Client: How does a small helical protein grip a surface where a few greasy side chains lie among glycines, lysines and aspartates? That is the problem at this site on a PAAR domain-containing protein from the Telluria group.

The target sequence, possibly one domain of the protein: MDLTGDHMKDSKGRGVVRLGDKTSHGGKVISACSDFKVLNKAVVLQGDKVVCPKCKGTFPIQPKKGDRTHDGKLVAYDGDKAVCGAKLLSSIQ

The starting minibinder, 84 residues long: MSERERREFKRMIREFVDRLEELRQLMREMGFQSRKIFEDFYKDNARKYGERMRRKLGEKAAEEGLRIMRKVRDVMVKKLEREQ

The two are predicted to dock like this:
């Protein structure tokens, strides 16, 4: 199944963030939803967590107002932030 | 429990172990280890999987699952401490 551009990017061309994607603080996304994948990696939603070595903790993700929701939570895209200020870096470009 | 329920129980335990092992490996890759971050992640996942077990398989299965998950936590904490 092609996990198409419909789900890969938002209307502004920002790639969707997936489990394991990096952050600008040298961290990584460590949780994602269980029932929505893009290119075989779980998609990350509002409230999912990053682990952050700079800020020494785990922190929830708070996307900006985005194009899509899943289960009532905003889907995270490239440039969205965790509460610690780290930017999410989508591996989809 | 039936055979189907026992398979589902074991699958949930395996998923739980995979979540914790993934975090441990990510911390290694980043060159950073934290027992606090591991413990917090363990607590969140143990709660989530324990509730799922209780809902799908009943109270006794959930109690057994939490016992097993605690043992998994203990093993992984020792591994994390050896790597510091």
């Amino acid at each position: 199944m092609d996990l198409t551009g419909d789900h890969m990017k938002d209307s502004k061309g920002r790639g969707v963030v997936r489990l394991g994607d990096k952050t600008s603080h040298g961290g990584k996304v460590i949780s994602a939803c269980s029932d929505f994948k893009v290119l075989n990696k779980a998609v990350v939603l509002q409230g999912d967590k990053v682990v952050c070595p700079k800020c020494k903790g785990t922190f929830p993700i708070q996307p900006k107002k985005g194009d899509r929701t899943h289960d009532g939570k905003l889907v995270a895209y490239d440039g969205d932030k965790a509460v610690c200020g780290a930017k999410l870096l989508s591996s989809i470009q | 429990m039936s055979e189907r329920e026992r398979r589902e129980f074991k699958r949930m335990i395996r998923e739980f172990v995979d979540r914790l092992e993934e975090l441990r490996q990510l911390m290694r890759e980043m060159g950073f280890q934290s027992r606090k971050i591991f413990e917090d992640f363990y607590k969140d996942n143990a709660r989530k999987y324990g509730e799922r077990m209780r809902r799908k398989l009943g109270e006794k299965a959930a109690e057994e699952g939490l016992r097993i998950m605690r043992k998994v936590r203990d093993v992984m904490v020792k591994k994390l401490e050896r790597e510091q």

Consultant: In general, it must cover the nonpolar patches without burying charges or backbone groups that have no partner. Every structure and effect I describe comes from comparing computed models of the complex, not from measurement. The starting design, our first running best, has no reliably predicted placement on the target.

Client: Is this binder improved by F32Y?

Consultant: It appears not; predicted binding hardly changes. The mutation adds a hydroxyl to binder Phe32, in the loop between helices 1 and 2. Neither version docks convincingly, so there are no contacts to compare, and Phe32 stays.

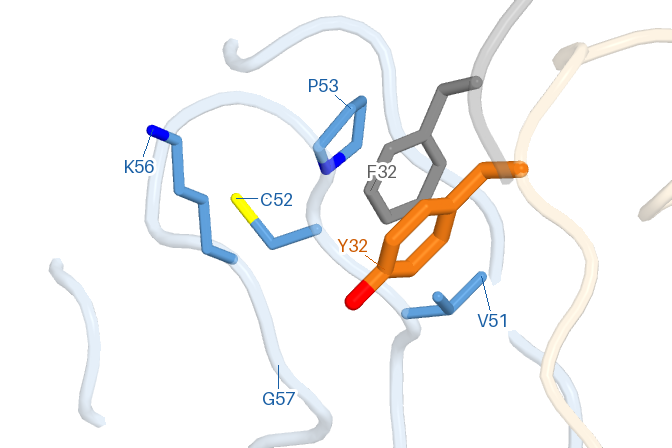
F32Y near target Val51, Pro53 and Lys56, with the old side chain gray, the new one orange and target residues blue. The close-ups each come from a single predicted structure, whose polar contacts are dashed; some don't hold up in repeat predictions, and the text doesn't count them.

Client: Is E29D deleterious to binding of the target?

Consultant: No, it is predicted to be neutral. Aspartate keeps the negative charge at this helix 1 position on a side chain one carbon shorter. The placement remains uncertain, and the mutation is not kept.

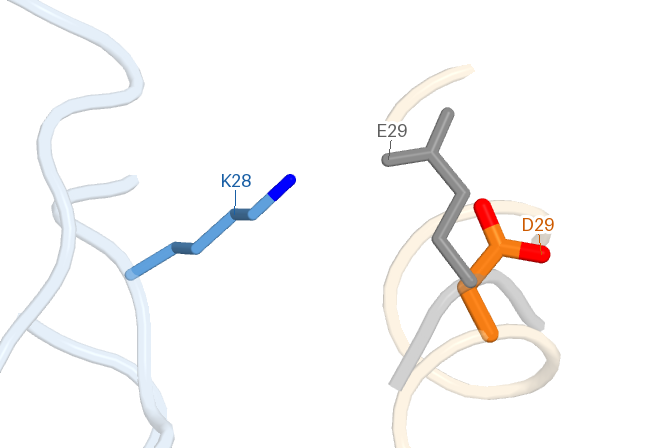
E29D with target Lys28.

Client: What's the binding verdict on M30R/F32Y/I37K?

Consultant: Unfavorable: weaker predicted binding. Besides the loop tyrosine, this candidate turns two hydrophobic binder residues, Met30 in helix 1 and Ile37 in helix 2, into positive ones. Losing nonpolar surface may hurt, but without a trustworthy complex I cannot blame any one mutation.

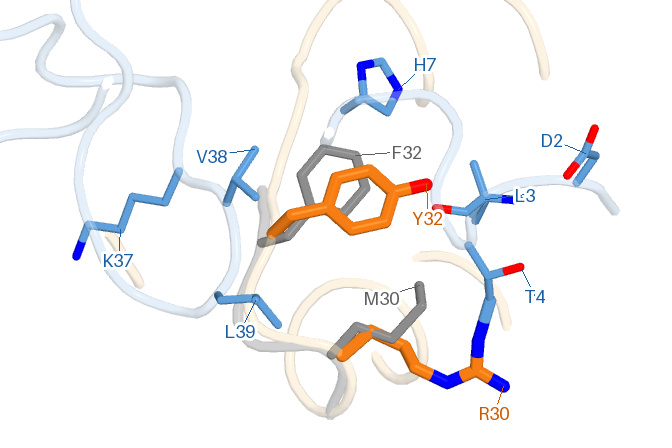
F32Y and M30R near target Asp2, Leu3 and Val38, with the old binder laid onto the new pose.

Client: How does the R19Y/E29R/F41H variant stack up against the running best on binding?

Consultant: Behind it, in the predictions. Helix 1 trades an arginine for an aromatic ring and reverses the charge at position 29, while Phe41 in helix 2 becomes a smaller, more polar histidine. No dependable contacts emerge to explain the decline.

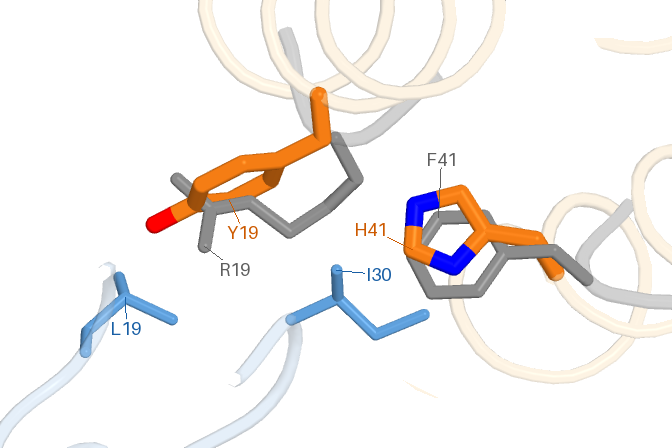
F41H and R19Y with target Leu19 and Ile30.

Client: How would you categorise M30Q/F32W: affinity-enhancing, affinity-reducing or affinity-neutral?

Consultant: Affinity-reducing, as modelled. Binder Met30 becomes a polar amide, and the nearby loop gains a bulkier ring. Either could be responsible, since the binding geometry is unresolved before and after.

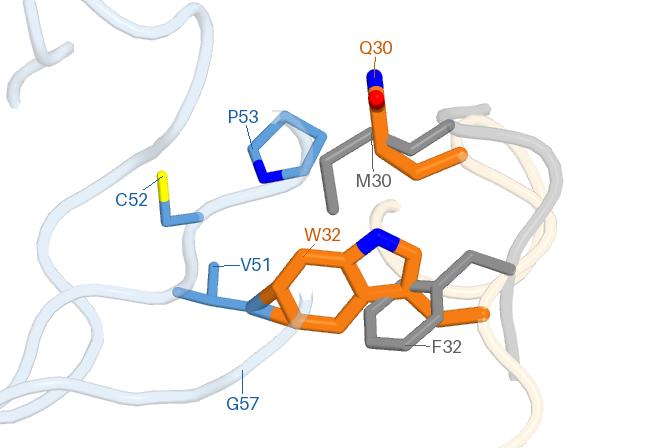
F32W and M30Q near target Val51 and Pro53, with the old binder laid onto the new pose.

Client: What happens to affinity when E22Q/E29Y/F32Y is introduced?

Consultant: Predicted affinity falls. Helix 1 loses two negative charges, one to a tyrosine, and the loop gains a hydroxyl. F32Y alone is neutral, which points toward the other mutations or the combination, but there is no settled interface to inspect. The starting design remains the running best.

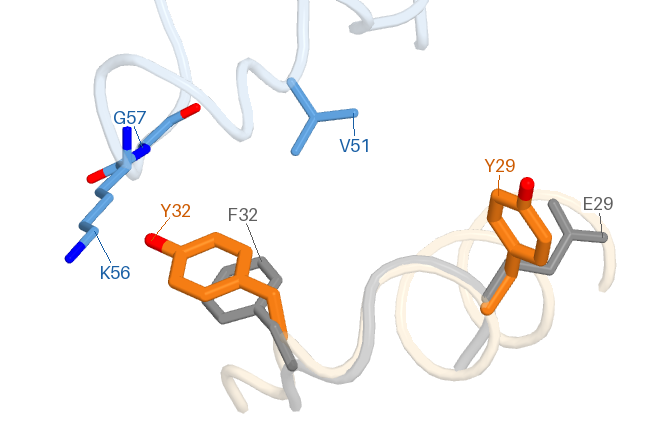
F32Y and E29Y near target Val51, Lys56 and Gly57, with the old binder laid onto the new pose.

Client: Is the binder improved by R19I?

Consultant: It appears not; computed binding stays about the same. A branched hydrocarbon replaces the long, charged Arg19 of helix 1, and is not kept. Because neither binder finds a definite seat, this says little about the position's role in a formed interface.

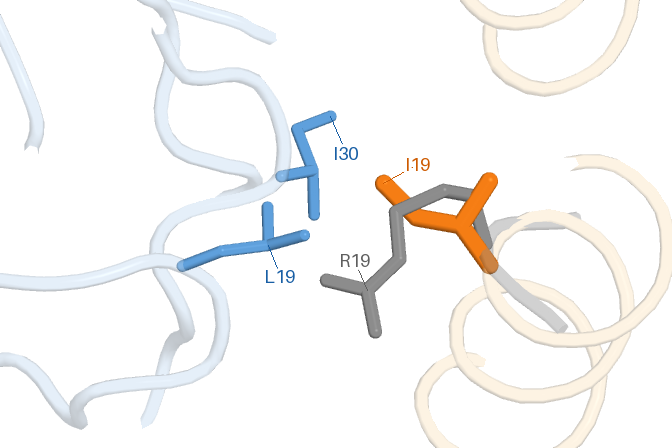
R19I near target Leu19 and Ile30, with the old binder laid onto the new pose.

Client: Is I37R deleterious to binding?

Consultant: No; it is predicted to be highly advantageous. This single mutation in helix 2 takes the binder from an uncertain placement to a well-defined one. Binder Arg37 hydrogen-bonds to the backbone of target Lys56 and rests against target Gly57. Glycine leaves the main chain exposed, and arginine has the reach and the donors to engage a backbone carbonyl, which plausibly helps here. This candidate becomes the running best.

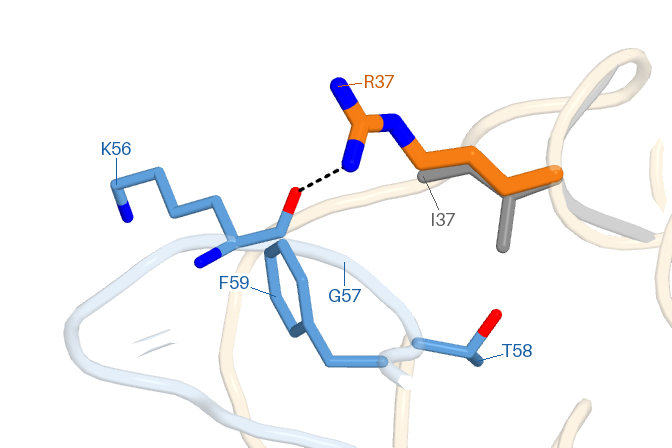
I37R near target Lys56, Gly57 and Thr58, with the old binder laid onto the new pose.

Client: What's the verdict on R37I/K60E?

Consultant: Unfavorable: much weaker predicted binding. Restoring isoleucine removes the hydrogen bond to target Lys56, and the defined placement disappears. Binder Lys60, in helix 3, has no lasting target contact to lose, so the reversion is the likelier cause, although the charge reversal may contribute.

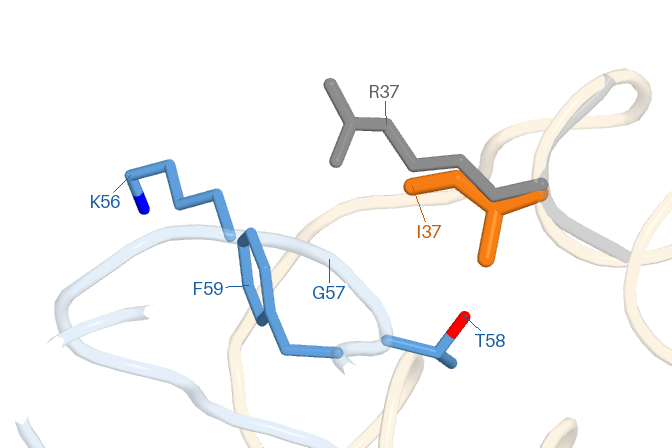
R37I near target Lys56 and Gly57, with the variant laid onto the earlier design's pose.

Client: How does R19W/L26Y stack up against the running best?

Consultant: Far behind it on predicted binding. In the running best, binder Arg19 lies against target Leu19, and binder Leu26 against target Lys28 and Val51. With large aromatic rings at both helix 1 positions, the binder no longer docks reliably. The rings may be too bulky for this face, but their effects cannot be separated.

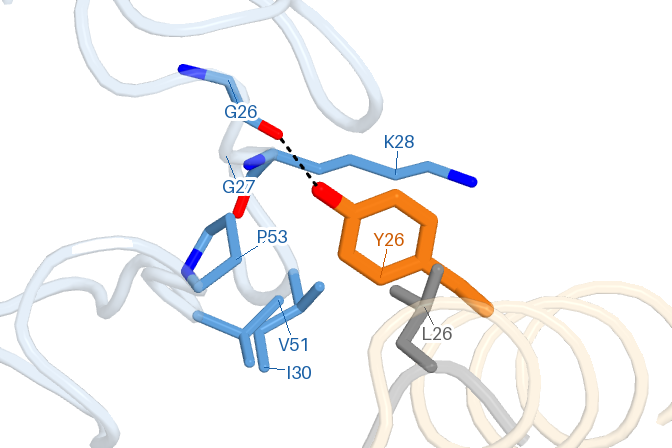
L26Y with target Lys28, Ile30 and Val51.

Client: Which affinity category fits L26F/F32V/D44N?

Consultant: Affinity-reducing, and strongly so in the models. Three contact points change together. Binder Leu26 grows into a ring; binder Phe32, which covers target Val51, Pro53, Lys56 and Gly57, shrinks to valine; and Asp44 in helix 2 loses the charge behind its salt bridge to target Lys49. No clear complex survives, perhaps because both shape and charge matching suffer.

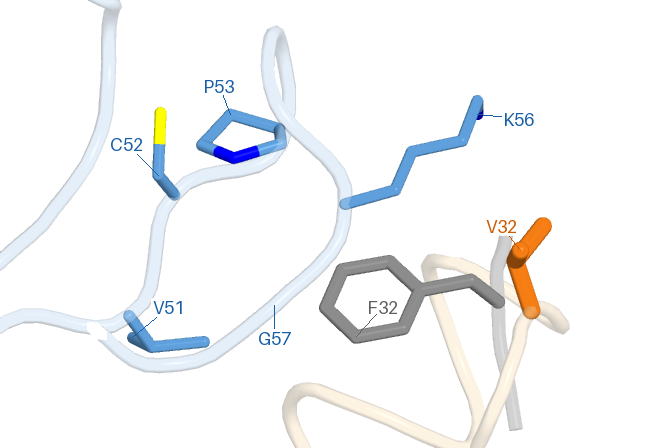
F32V near target Val51, Pro53, Lys56 and Gly57, with the variant laid onto the earlier design's pose.

Client: What happens to affinity with M30Q/K48F?

Consultant: Predicted affinity falls sharply. Binder Met30 ordinarily sits against target Val51 and Pro53, nonpolar partners that should suit a thioether better than an amide. Binder Lys48, in helix 2, forms a salt bridge with target Asp48 and a hydrogen bond to the backbone of target Ala32, and a phenyl ring can do neither. Either loss could explain why the placement becomes uncertain.

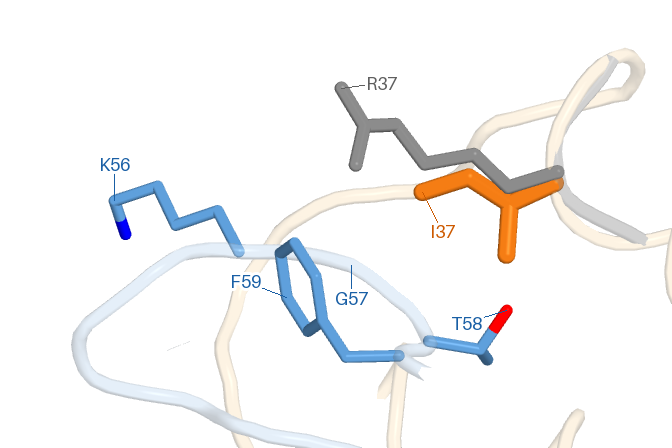
R37I near target Lys56 and Gly57.

Client: Before going further, there is also R19Q/R37I/K78N, which comes just ahead of that candidate and faces the same running best. Does it improve the binder?

Consultant: It appears not; predicted binding worsens greatly, and the docking becomes unreliable. It replaces both the binder arginine touching target Leu19 and the one bonded to the target Lys56 backbone. Binder Lys78, in helix 3, makes no persistent contact, so the two arginines are the likelier explanation. Like M30Q/K48F, it is dropped, leaving the I37R design as the running best.

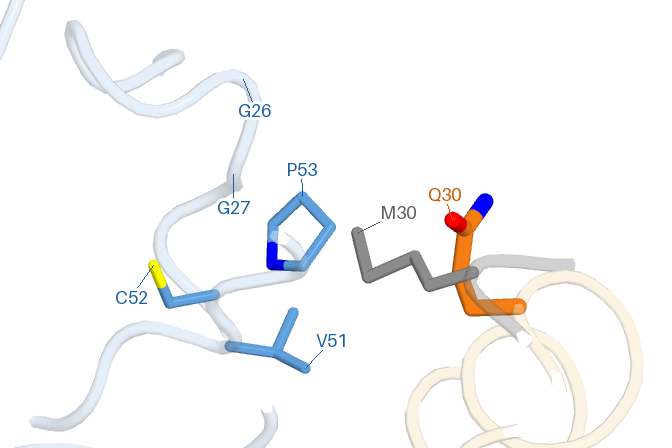
M30Q near target Val51 and Pro53, with the variant laid onto the earlier design's pose.

Client: Is R37V/N45Q deleterious to binding?

Consultant: No; the predicted advantage is large. Binder Val37 gives up the hydrogen bond to target Lys56 but still lies against Gly57. In helix 2, Gln45 grazes target Ser31, whereas Asn45 has no steady partner. Contact with target Ile30 also passes from binder Glu22 to binder Leu23, a better hydrophobic match.

So the arginine's hydrogen bond is not essential. Perhaps compact valine and flexible arginine both fit where isoleucine is awkward, but neither mutation is seen alone, so the credit belongs to the pair. Both enter the new running best.

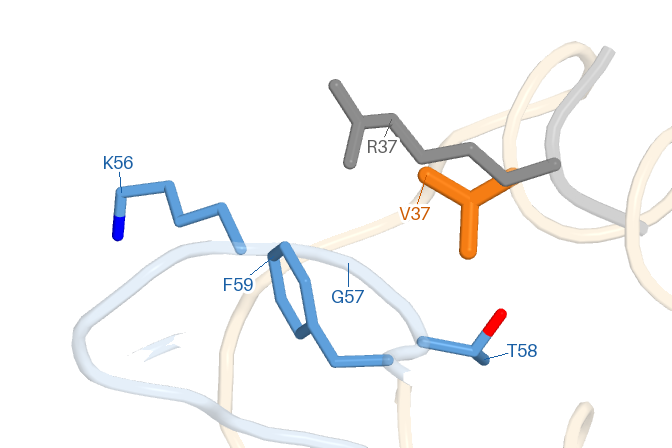
R37V with target Lys56, Gly57 and Thr58.

Client: What's the binding verdict on I13M?

Consultant: Indifferent: no real change is predicted. Neither isoleucine nor methionine at this helix 1 position keeps in touch with the target, which fits the lack of effect. Ile13 stays.

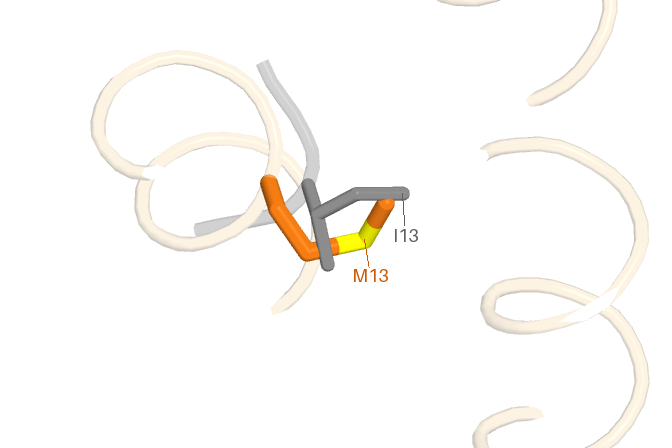
I13M, with no target residue close enough to be drawn.

Client: How does R19N compare with the running best?

Consultant: Far behind it on modelled binding. Binder Arg19 leans on target Leu19, and with asparagine there the whole placement is in doubt. Arginine's long hydrocarbon stem probably supplies packing that a short amide cannot, though asparagine also removes a charge and is a poorer helix former. The neutral R19I result is compatible, since that binder has no defined interface to lose. Arg19 stays.

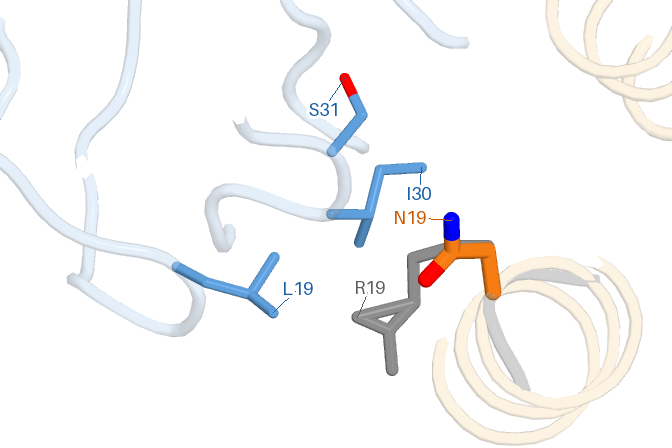
R19N near target Leu19, Ile30 and Ser31, with the variant laid onto the earlier design's pose.

Client: How would you categorise E22D/Q25R/K56I?

Consultant: Affinity-enhancing, according to the prediction. In helix 1, shortening Glu22 removes a glancing contact with target Ile30, and position 25 has no steady partner before or after. In helix 2, replacing binder Lys56 removes a salt bridge to target Asp35. Meanwhile, binder Arg52 gains packing against that aspartate and loses a hydrogen bond to target Ser34. These contacts do not clearly explain the gain, but all three mutations are carried forward.

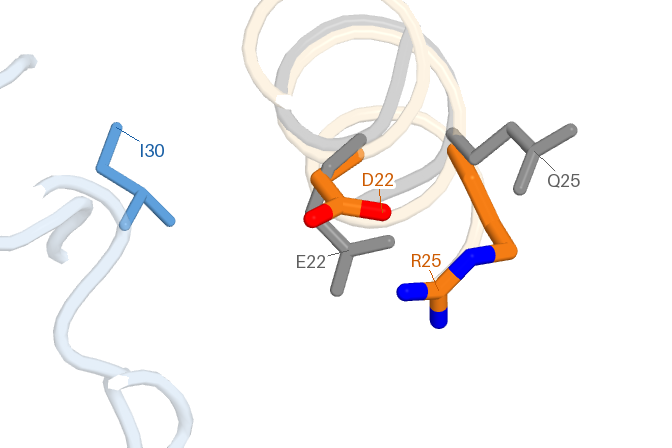
E22D and Q25R with target Ile30.

Client: Which design is best overall?

Consultant: The one carrying E22D/Q25R/I37V/N45Q/K56I relative to the start. It has a confidently modelled interface and far better predicted binding.

Its sequence: MSERERREFKRMIREFVDRLEDLRRLMREMGFQSRKVFEDFYKDQARKYGERMRRILGEKAAEEGLRIMRKVRDVMVKKLEREQ

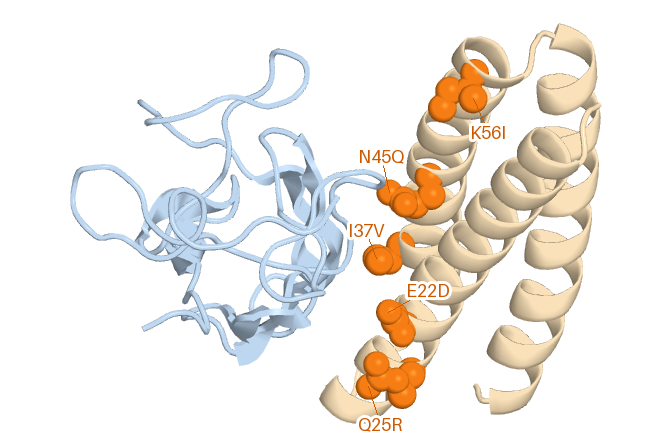
The whole final complex, with the target pale blue, the binder pale orange and side chains that differ from the start as orange spheres.

Client: What does this target want from a binder?

Consultant: The predictions favor a nonpolar center. Aliphatic binder Leu23, Leu26 and Met30 join aromatic Phe32 around target Val51, with the latter two also covering target Pro53. Binder Phe41 spans target Ile30, Ser31, Lys49 and Thr58. Long Arg19 suits target Leu19, while binder position 37, facing target Gly57, does well with arginine and better with valine accompanied by Gln45.

Around that center, they favor complementary polar groups: binder Asp44, Lys48 and Arg52 pair with target Lys49, Asp48 and Asp35 respectively, and binder Arg11 and Glu15 hydrogen-bond to target Ser34.

In the binder, they argue most directly against isoleucine at 37 and asparagine at 19. Aromatic rings at 26, polar residues at 30, a small side chain at 32 and loss of charge at 44 or 48 also look unwise, though those warnings rest on combined mutations.